# Replacements in a nanobody against a Bacillota nucleotidyltransferase family protein

Target sequence: MEETLCYIGRKLNDHHIRWAVGASVMLHQLGLIEHPQDVDIHVATEDIDKADEIFQSIGQKQPKKKTKQYSTQFFYQYKVNGVDIDVMAGLAINCADGIFQHVFDQQSISQVISKRGVKIPFAALEDWFVLYLLLPKREVKVEMIENYLQLYGLQHPFLLERALRGYIPKEARERVIRLLGRDKV

Starting nanobody, numbered sequentially like the target: DVQLVESGGGSVQAGGSLRLSCAASGRTDGIINMAWFRQAPGKEREFVVAIFLRSDGRSYADSVKGRFTISVDNAKDTVYLQMNSLKPEDTAVYYCAAMSVSYEDEKVTIYWGLGTQVTVSS

Here is the predicted structure of the unmutated complex.
Amino acid sequence: MEETLCYIGRKLNDHHIRWAVGASVMLHQLGLIEHPQDVDIHVATEDIDKADEIFQSIGQKQPKKKTKQYSTQFFYQYKVNGVDIDVMAGLAINCADGIFQHVFDQQSISQVISKRGVKIPFAALEDWFVLYLLLPKREVKVEMIENYLQLYGLQHPFLLERALRGYIPKEARERVIRLLGRDKV
Amino acid sequence: DVQLVESGGGSVQAGGSLRLSCAASGRTDGIINMAWFRQAPGKEREFVVAIFLRSDGRSYADSVKGRFTISVDNAKDTVYLQMNSLKPEDTAVYYCAAMSVSYEDEKVTIYWGLGTQVTVSS
């Protein structure tokens, strides 16, 4: 998996794609999980067409599968060297009474780590806290991230504040506000 | 279960130095990071510094950057906090914390030491 991530990263970086890896690979990097599952990549919406060309040149684009919980503008799946890759731009999650719109930009990149000479940008726990909170059956990962951020404090409080600016379900909004309040105290 | 034991606290005049230690024992194989927090009387506990054992990364609170240094021994069971250029506002009980992950249970547990007193006189 790391070798394939570095191969992808070199290609994306050489073409100046704004991207970040999140979800299980991000959690694994922090030691919160033992085995990453898939590679989940966010790409800036303005770069998605070029990213799609790059991924099709190095792997096989897969048929779209079950996405009724998402209204994401671009959600592509690839297999690259036997590794499953999810690529998203304009990520949006369907909720009971609205749609949560995720913003991905330079502020969404928490840290850049060099692996095998390749700069790998990682997403922020704050963004994935909100994303997992809105997805079904993700409470374990929500609690892992929540405990991490409560202990060490927020590194990117702006990302939580930004998530509150648009639509977000009431229960999730209250939980985000509580997490923000602990950082200020 | 993990136990954390702090040592090295004491009294020092402003401008002085102290070195704190935190020894972890028990089931330490799940520890992914260790940290120092401090609590002055009448104030809330605040973050001081962390070391992330998997990446060898370090994070310092702004109030201590350049004055405090965290390190870890080769076995990664003991962390040290070198505190230089101490100020009266550094007076607090210093607590060691460790974040441990059980992959089998998919559970994060935070362990705390009992604390060690640091007093900095004017």

All structures and binding effects described here were computed rather than measured and, however plausible, remain predictions.

## Tyr103 to Val

In the binder's CDR3, Tyr103 hydrogen-bonded to the backbone of target Gly31 and rested against Ile33 and Glu34. With Val there, the predicted interaction probably suffered. The candidate could not be placed reliably, but Val may have been too short to reach this target loop.

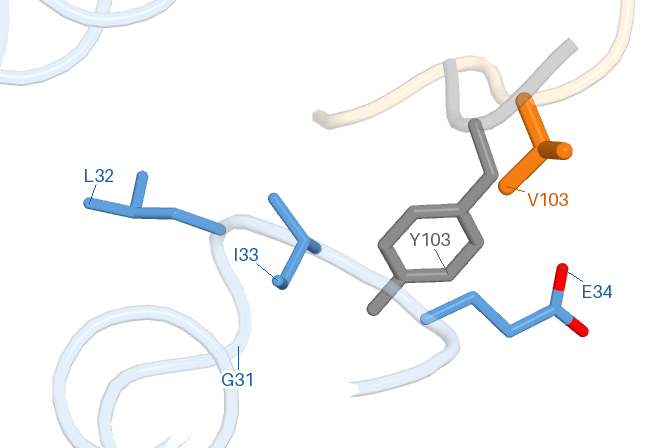
Tyr103 to Val, overlaid on the earlier pose near target Gly31, Ile33 and Glu34, with the old side chain gray, the new orange and target residues blue. Throughout, dashed lines are the polar contacts of just the one model drawn; a bond that most other predictions lack is treated as absent in the text.

## Ile32 to Met and Phe52 to Tyr

Ile32 in CDR1 lay against target Gly31 and Leu32, and Phe52 in CDR2 against target Tyr148 and Tyr152. Once both were replaced, the modelled interaction was severely undermined. No dependable pose emerged to explain the loss.

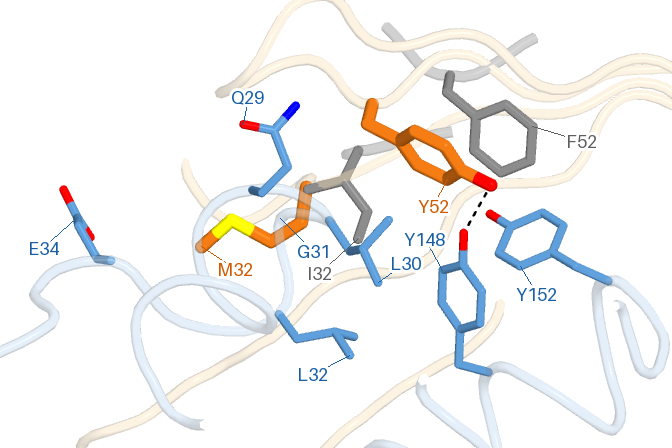
Ile32 to Met and Phe52 to Tyr, with target Gly31, Leu32, Tyr148 and Tyr152.

## Ile32 to Val and Gly57 to Arg

Binder Ile32 met target Gly31 and Leu32, while Gly57 in CDR2 had no stable partner. With Val and Arg in place, the candidate was predicted to outbind the starting design by a wide margin, and it became the working design.

The pose shifted: Val32 only grazed its former partners, and Arg57 hydrogen-bonded to target Tyr148. Binder Met99 exchanged target Leu151 and Tyr152 for Met144 and Asn147, and binder Phe37 reached target Tyr152. A smaller residue at 32 and a long donor at 57 may together have allowed a better fit.

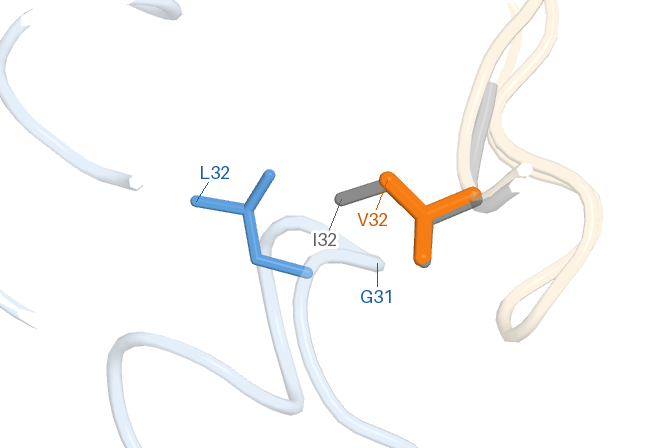
Ile32 to Val beside target Gly31 and Leu32, with the old binder overlaid on the new pose.

## Phe52 to Ala and Tyr103 to Glu

Binder Phe52 still met target Tyr148 and Tyr152, whereas binder Tyr103 now touched target Val140. Replacing both left predicted affinity far below that of the working design. The pose was uncertain, although removing both rings plausibly cost hydrophobic contact.

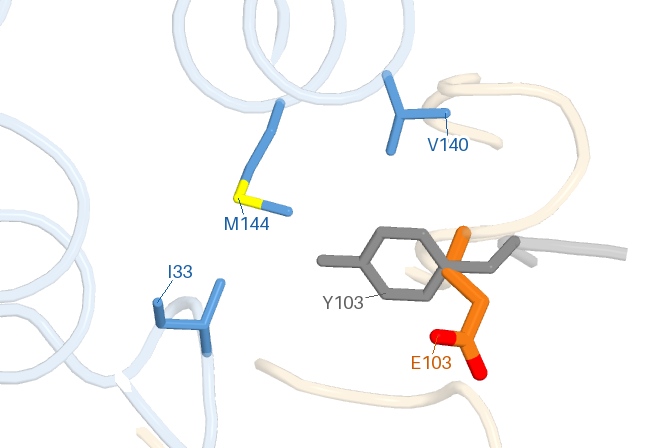
Tyr103 to Glu, overlaid on the earlier pose near target Ile33, Val140 and Met144.

## Arg57 to Lys and Val108 to Ala

Binder Arg57 hydrogen-bonded to target Tyr148. Val108 in CDR3 lay against target Glu143, Met144 and Asn147, with a backbone hydrogen bond to Glu143. Computed binding fell sharply with Lys and Ala. No trustworthy pose resulted, and either shorter side chain could have been responsible.

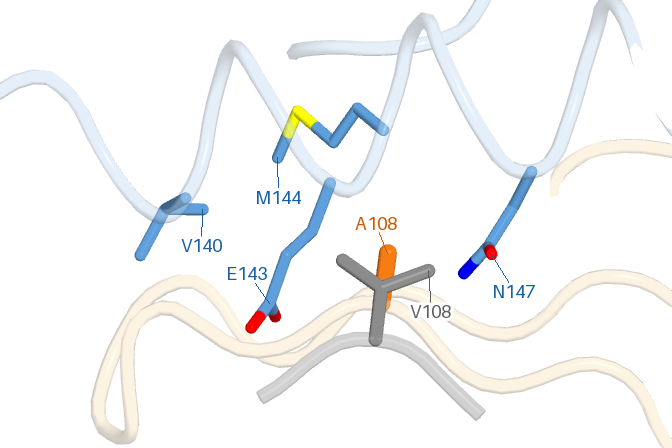
Val108 to Ala, with target Val140, Glu143, Met144 and Asn147.

## Asn33 to His

Asn33 in CDR1 touched and hydrogen-bonded to target Tyr152. The predicted interaction between the target and the His variant suffered greatly. His kept both contacts, so these did not explain the loss; its ring may have fitted less comfortably than the small amide.

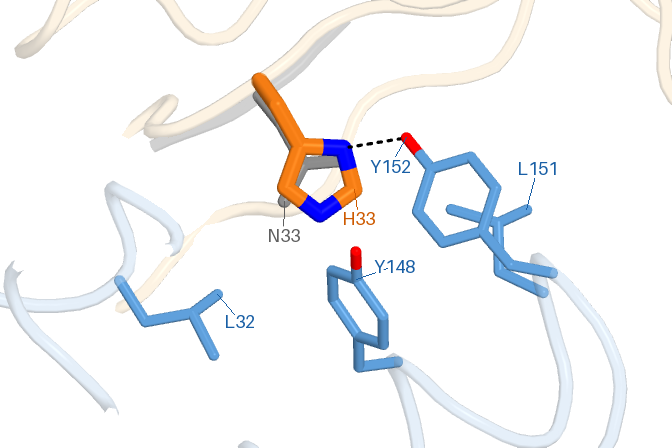
Asn33 to His, with target Leu32, Tyr148, Leu151 and Tyr152.

## Ala35 to Ile and Tyr103 to Phe

Ala35 in CDR1 touched target Tyr152, and binder Tyr103 touched target Val140. Once these replacements were made, the modelled interaction was much weakened. The candidate lacked a reliable pose; Ile may have crowded target Tyr152, but its effect was not isolated.

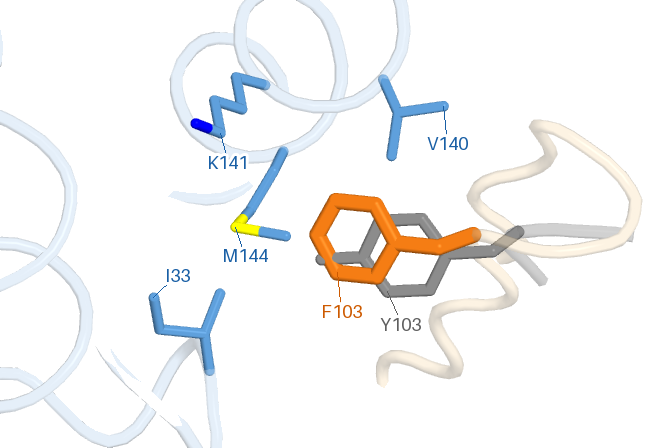
Tyr103 to Phe, with target Ile33, Val140, Lys141 and Met144.

## Phe52 to Gly and Tyr103 to Phe

Binder Phe52 covered target Tyr148 and Tyr152, while binder Tyr103 met target Val140. With Gly and Phe in place, the candidate was expected to fall far short of the working design.

Gly52 offered only a backbone hydrogen bond to target Tyr152. Phe103 reached target Ile33, Val140 and Met144, but binder Val108 lost its bond to target Glu143. Uncovering the target tyrosines was a plausible, though unseparated, cause.

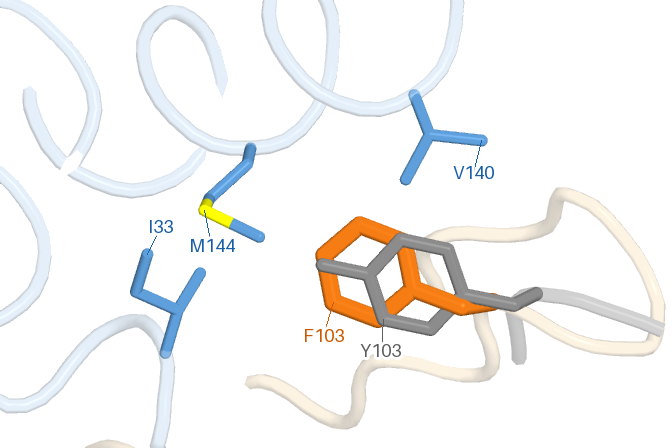
Tyr103 to Phe, with target Ile33, Val140 and Met144.

## Ser55 to Ile

Ser55 in CDR2 brushed the target from His28 to Gly31. With Ile there, predicted affinity increased, and the replacement joined the working design. Ile settled against target Gly31, whose lack of a side chain probably left room for a larger nonpolar group.

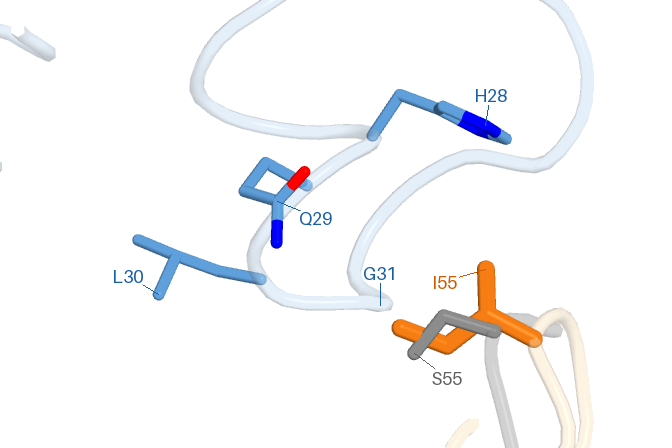
Ser55 to Ile, with target His28, Gln29, Leu30 and Gly31.

## Phe52 to Ile and Tyr103 to Thr

Binder Phe52 now contacted target Gly31, Tyr148 and Tyr152, and binder Tyr103 contacted target Val140 and Met144. Computed binding dropped steeply with both replaced.

Ile52 no longer reached target Tyr152, Thr103 found no lasting partner, and binder Val108 lost its bond to target Glu143. The smaller side chains apparently left too much surface uncovered.

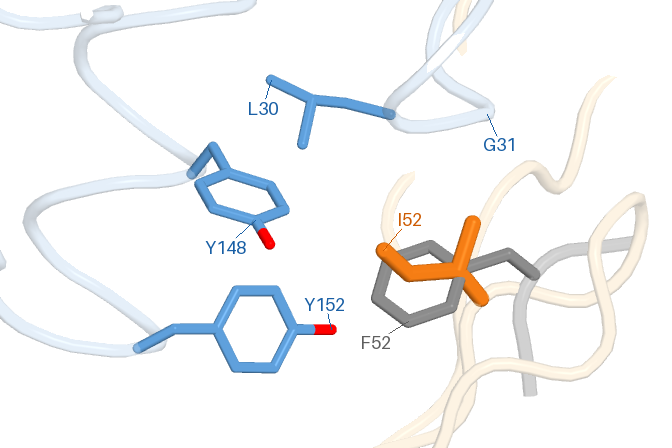
Phe52 to Ile, with target Leu30, Gly31, Tyr148 and Tyr152.

## Val108 to Ile

Binder Val108 sat against target Glu143, Met144 and Asn147, its backbone bonded to Glu143. The predicted interaction suffered heavily with Ile. The same neighbours remained, but the backbone bond moved to Asn147, and binder Met99 lost target Met144. One extra carbon may have disturbed a closely fitted CDR3.

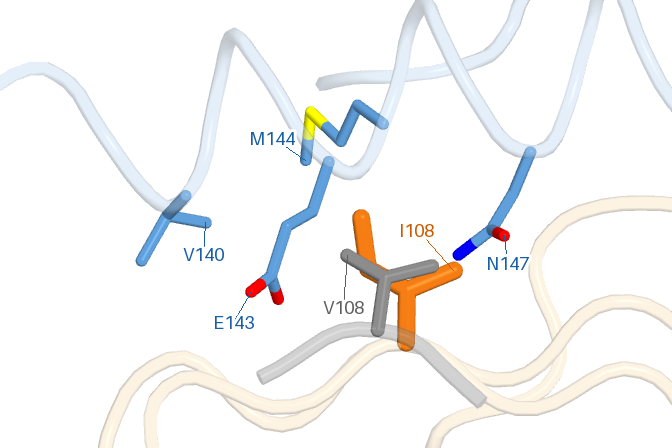
Val108 to Ile, with target Val140, Glu143, Met144 and Asn147.

## Arg57 to Tyr

Binder Arg57 by now only skimmed target Gln29, Leu30 and Tyr148. Once Tyr replaced it, the modelled interaction was badly undermined. Tyr met target Gln111 in a shifted pose, parting binder Phe37 from target Tyr152 and binder Ile55 from target Gly31. Despite its light contacts, Arg may have helped orient the binder.

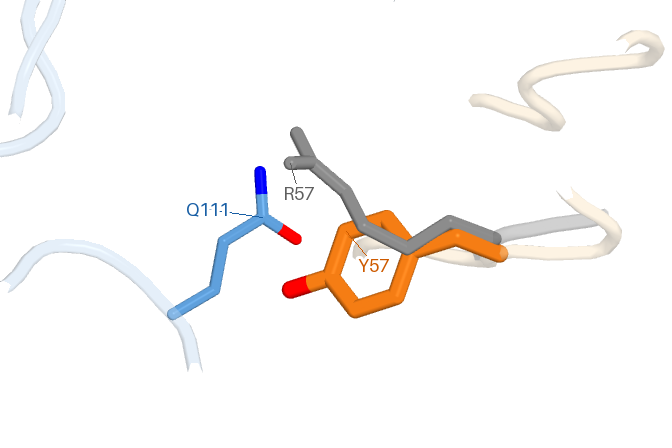
Arg57 to Tyr near target Gln111, with the old binder overlaid on the new pose.

## Tyr103 to Trp

Binder Tyr103 rested on target Val140 and Met144. With Trp in place, the candidate was predicted to roughly match the working design, which was retained. Trp kept both contacts and added target Lys141, suggesting that the site had room for a larger ring but gained little from it.

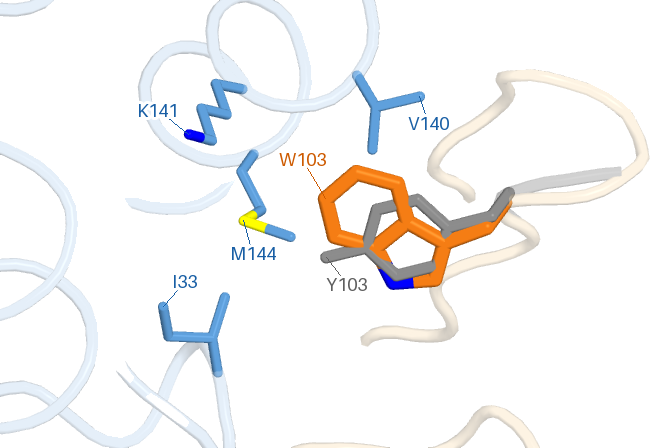
Tyr103 to Trp, with target Ile33, Val140, Lys141 and Met144.

## Ala97 to Leu and Val108 to Ile

Ala97 in CDR3 grazed target Leu151, while binder Val108 held target Glu143, Met144 and Asn147. Replacing both lowered predicted affinity greatly.

In a shifted pose, Leu97 reached target Leu151 and Tyr152, but Ile108 kept only target Met144. Since Ile108 had been costly alone, the result showed mainly that Leu97 did not rescue it.

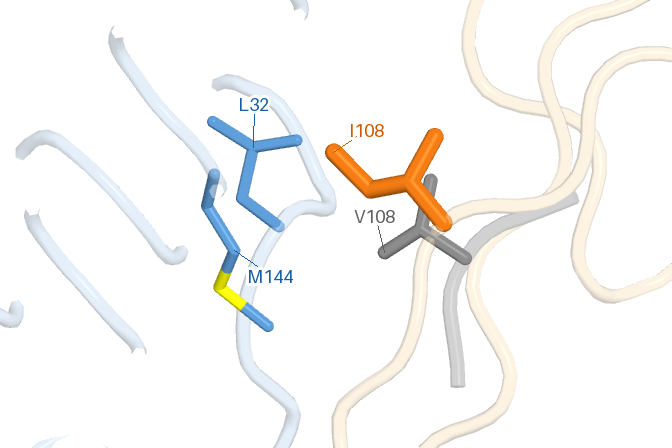
Val108 to Ile near target Leu32 and Met144, with the old binder overlaid on the new pose.

## Arg54 to Thr

Arg54 in CDR2 lay against target Glu34. Computed binding stayed about level with Thr, and the working design was unchanged. Thr kept that contact and hydrogen-bonded to the backbone of target Gly31, perhaps offsetting a lost attraction between Arg and the acidic Glu34.

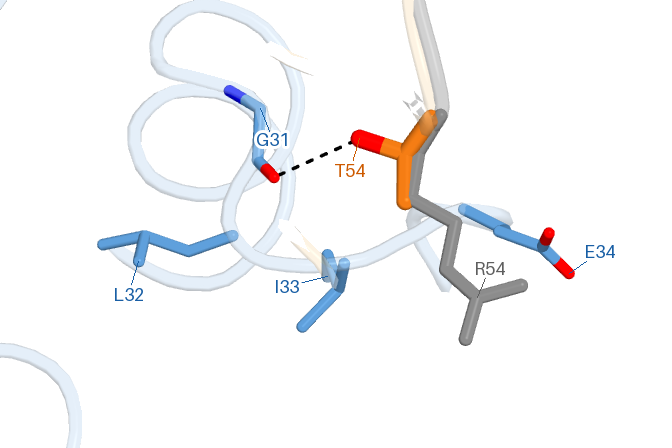
Arg54 to Thr, with target Gly31, Leu32, Ile33 and Glu34.

## Arg54 to Thr and Ile110 to Thr

Binder Arg54 touched target Glu34, and Ile110 in CDR3 touched target Asn147 and Leu151. The predicted interaction benefited from Thr at both positions, and this candidate became the working design.

Thr54 again bonded to the target Gly31 backbone, while Thr110 hydrogen-bonded to target Asn147 and kept Leu151. Because Thr54 alone had been neutral, the gain probably came from Thr110, whose hydroxyl and methyl suited an amide beside a leucine.

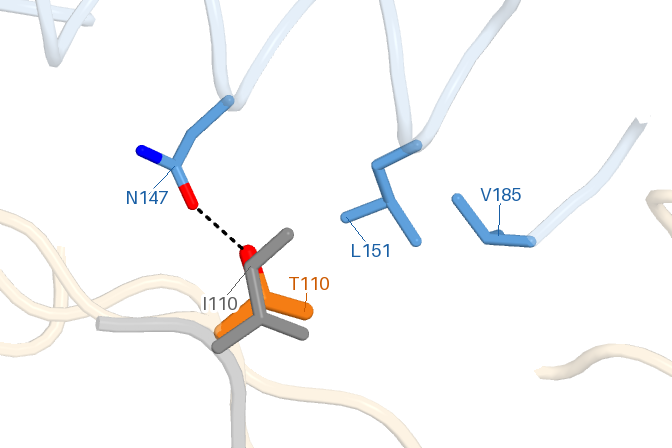
Ile110 to Thr, with target Asn147, Leu151 and Val185.

## Ile55 to Gln and Ala97 to Phe

Binder Ile55 rested on target Gly31, and binder Ala97 lightly touched target Leu151. Once both were replaced, the modelled interaction was greatly weakened.

Gln55 hydrogen-bonded to target His28, Phe97 pressed against target Leu151, and binder Arg57 bonded to target Leu30 and Tyr148. However, binder Met99 lost target Leu32, Met144 and Tyr148, and the new bonds apparently did not make up for that hydrophobic contact.

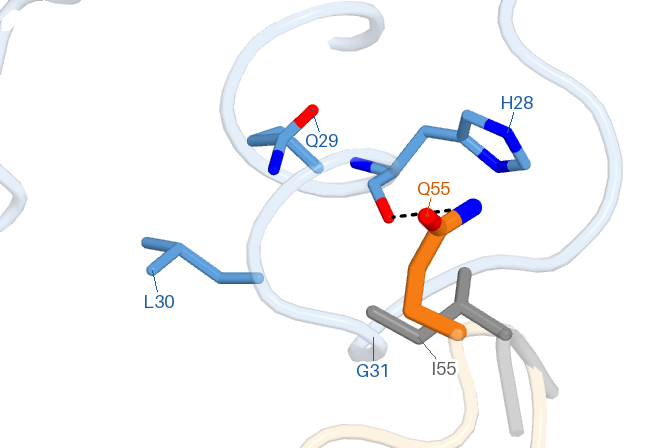
Ile55 to Gln, with target His28, Gln29, Leu30 and Gly31.

## The resulting design and the target's preferences

The best design carried Ile32 to Val, Arg54 to Thr, Ser55 to Ile, Gly57 to Arg and Ile110 to Thr. It was predicted to bind far better than the starting nanobody, with a confidently modelled interface.

Final sequence: DVQLVESGGGSVQAGGSLRLSCAASGRTDGIVNMAWFRQAPGKEREFVVAIFLTIDRRSYADSVKGRFTISVDNAKDTVYLQMNSLKPEDTAVYYCAAMSVSYEDEKVTTYWGLGTQVTVSS

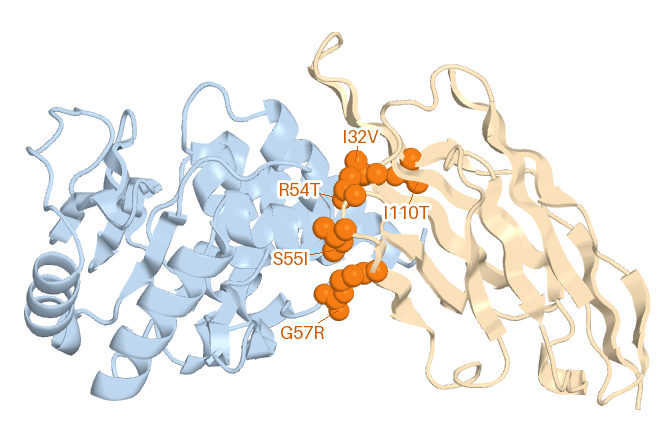
The final complex, with the target pale blue, the binder pale orange and side chains differing from the start as orange spheres.

The predictions favored close coverage of the target's helical surface from Val140 to Tyr152. Target Tyr152 was surrounded by the binder's small Asn33, Ala35 and Ala50 and aromatic Phe37, Phe47 and Phe52, while binder Phe37 and Trp112 covered target Leu151. In CDR3, the preferred arrangement had Met99 against target Met144 and Tyr148, Tyr or Trp at 103 over target Val140, a compact Val108 with backbone bonds to target Glu143 and Asn147, and Thr110 bonded to target Asn147.

Near target Gly31, the predictions favored a nonpolar Ile at binder position 55 and accepted Arg or Thr at 54. Binder Val32 and Arg57 were favored as a pair, although neither made firm contact in the final model.

The clearest replacements to avoid in the binder were His33, Tyr57 and Ile108, each very costly alone in the predictions. Replacing Phe52 or enlarging Ala35 or Ala97 also fared poorly, though only ever alongside other changes. Added contacts generally did not help when the existing fit against the target's helical surface was disturbed.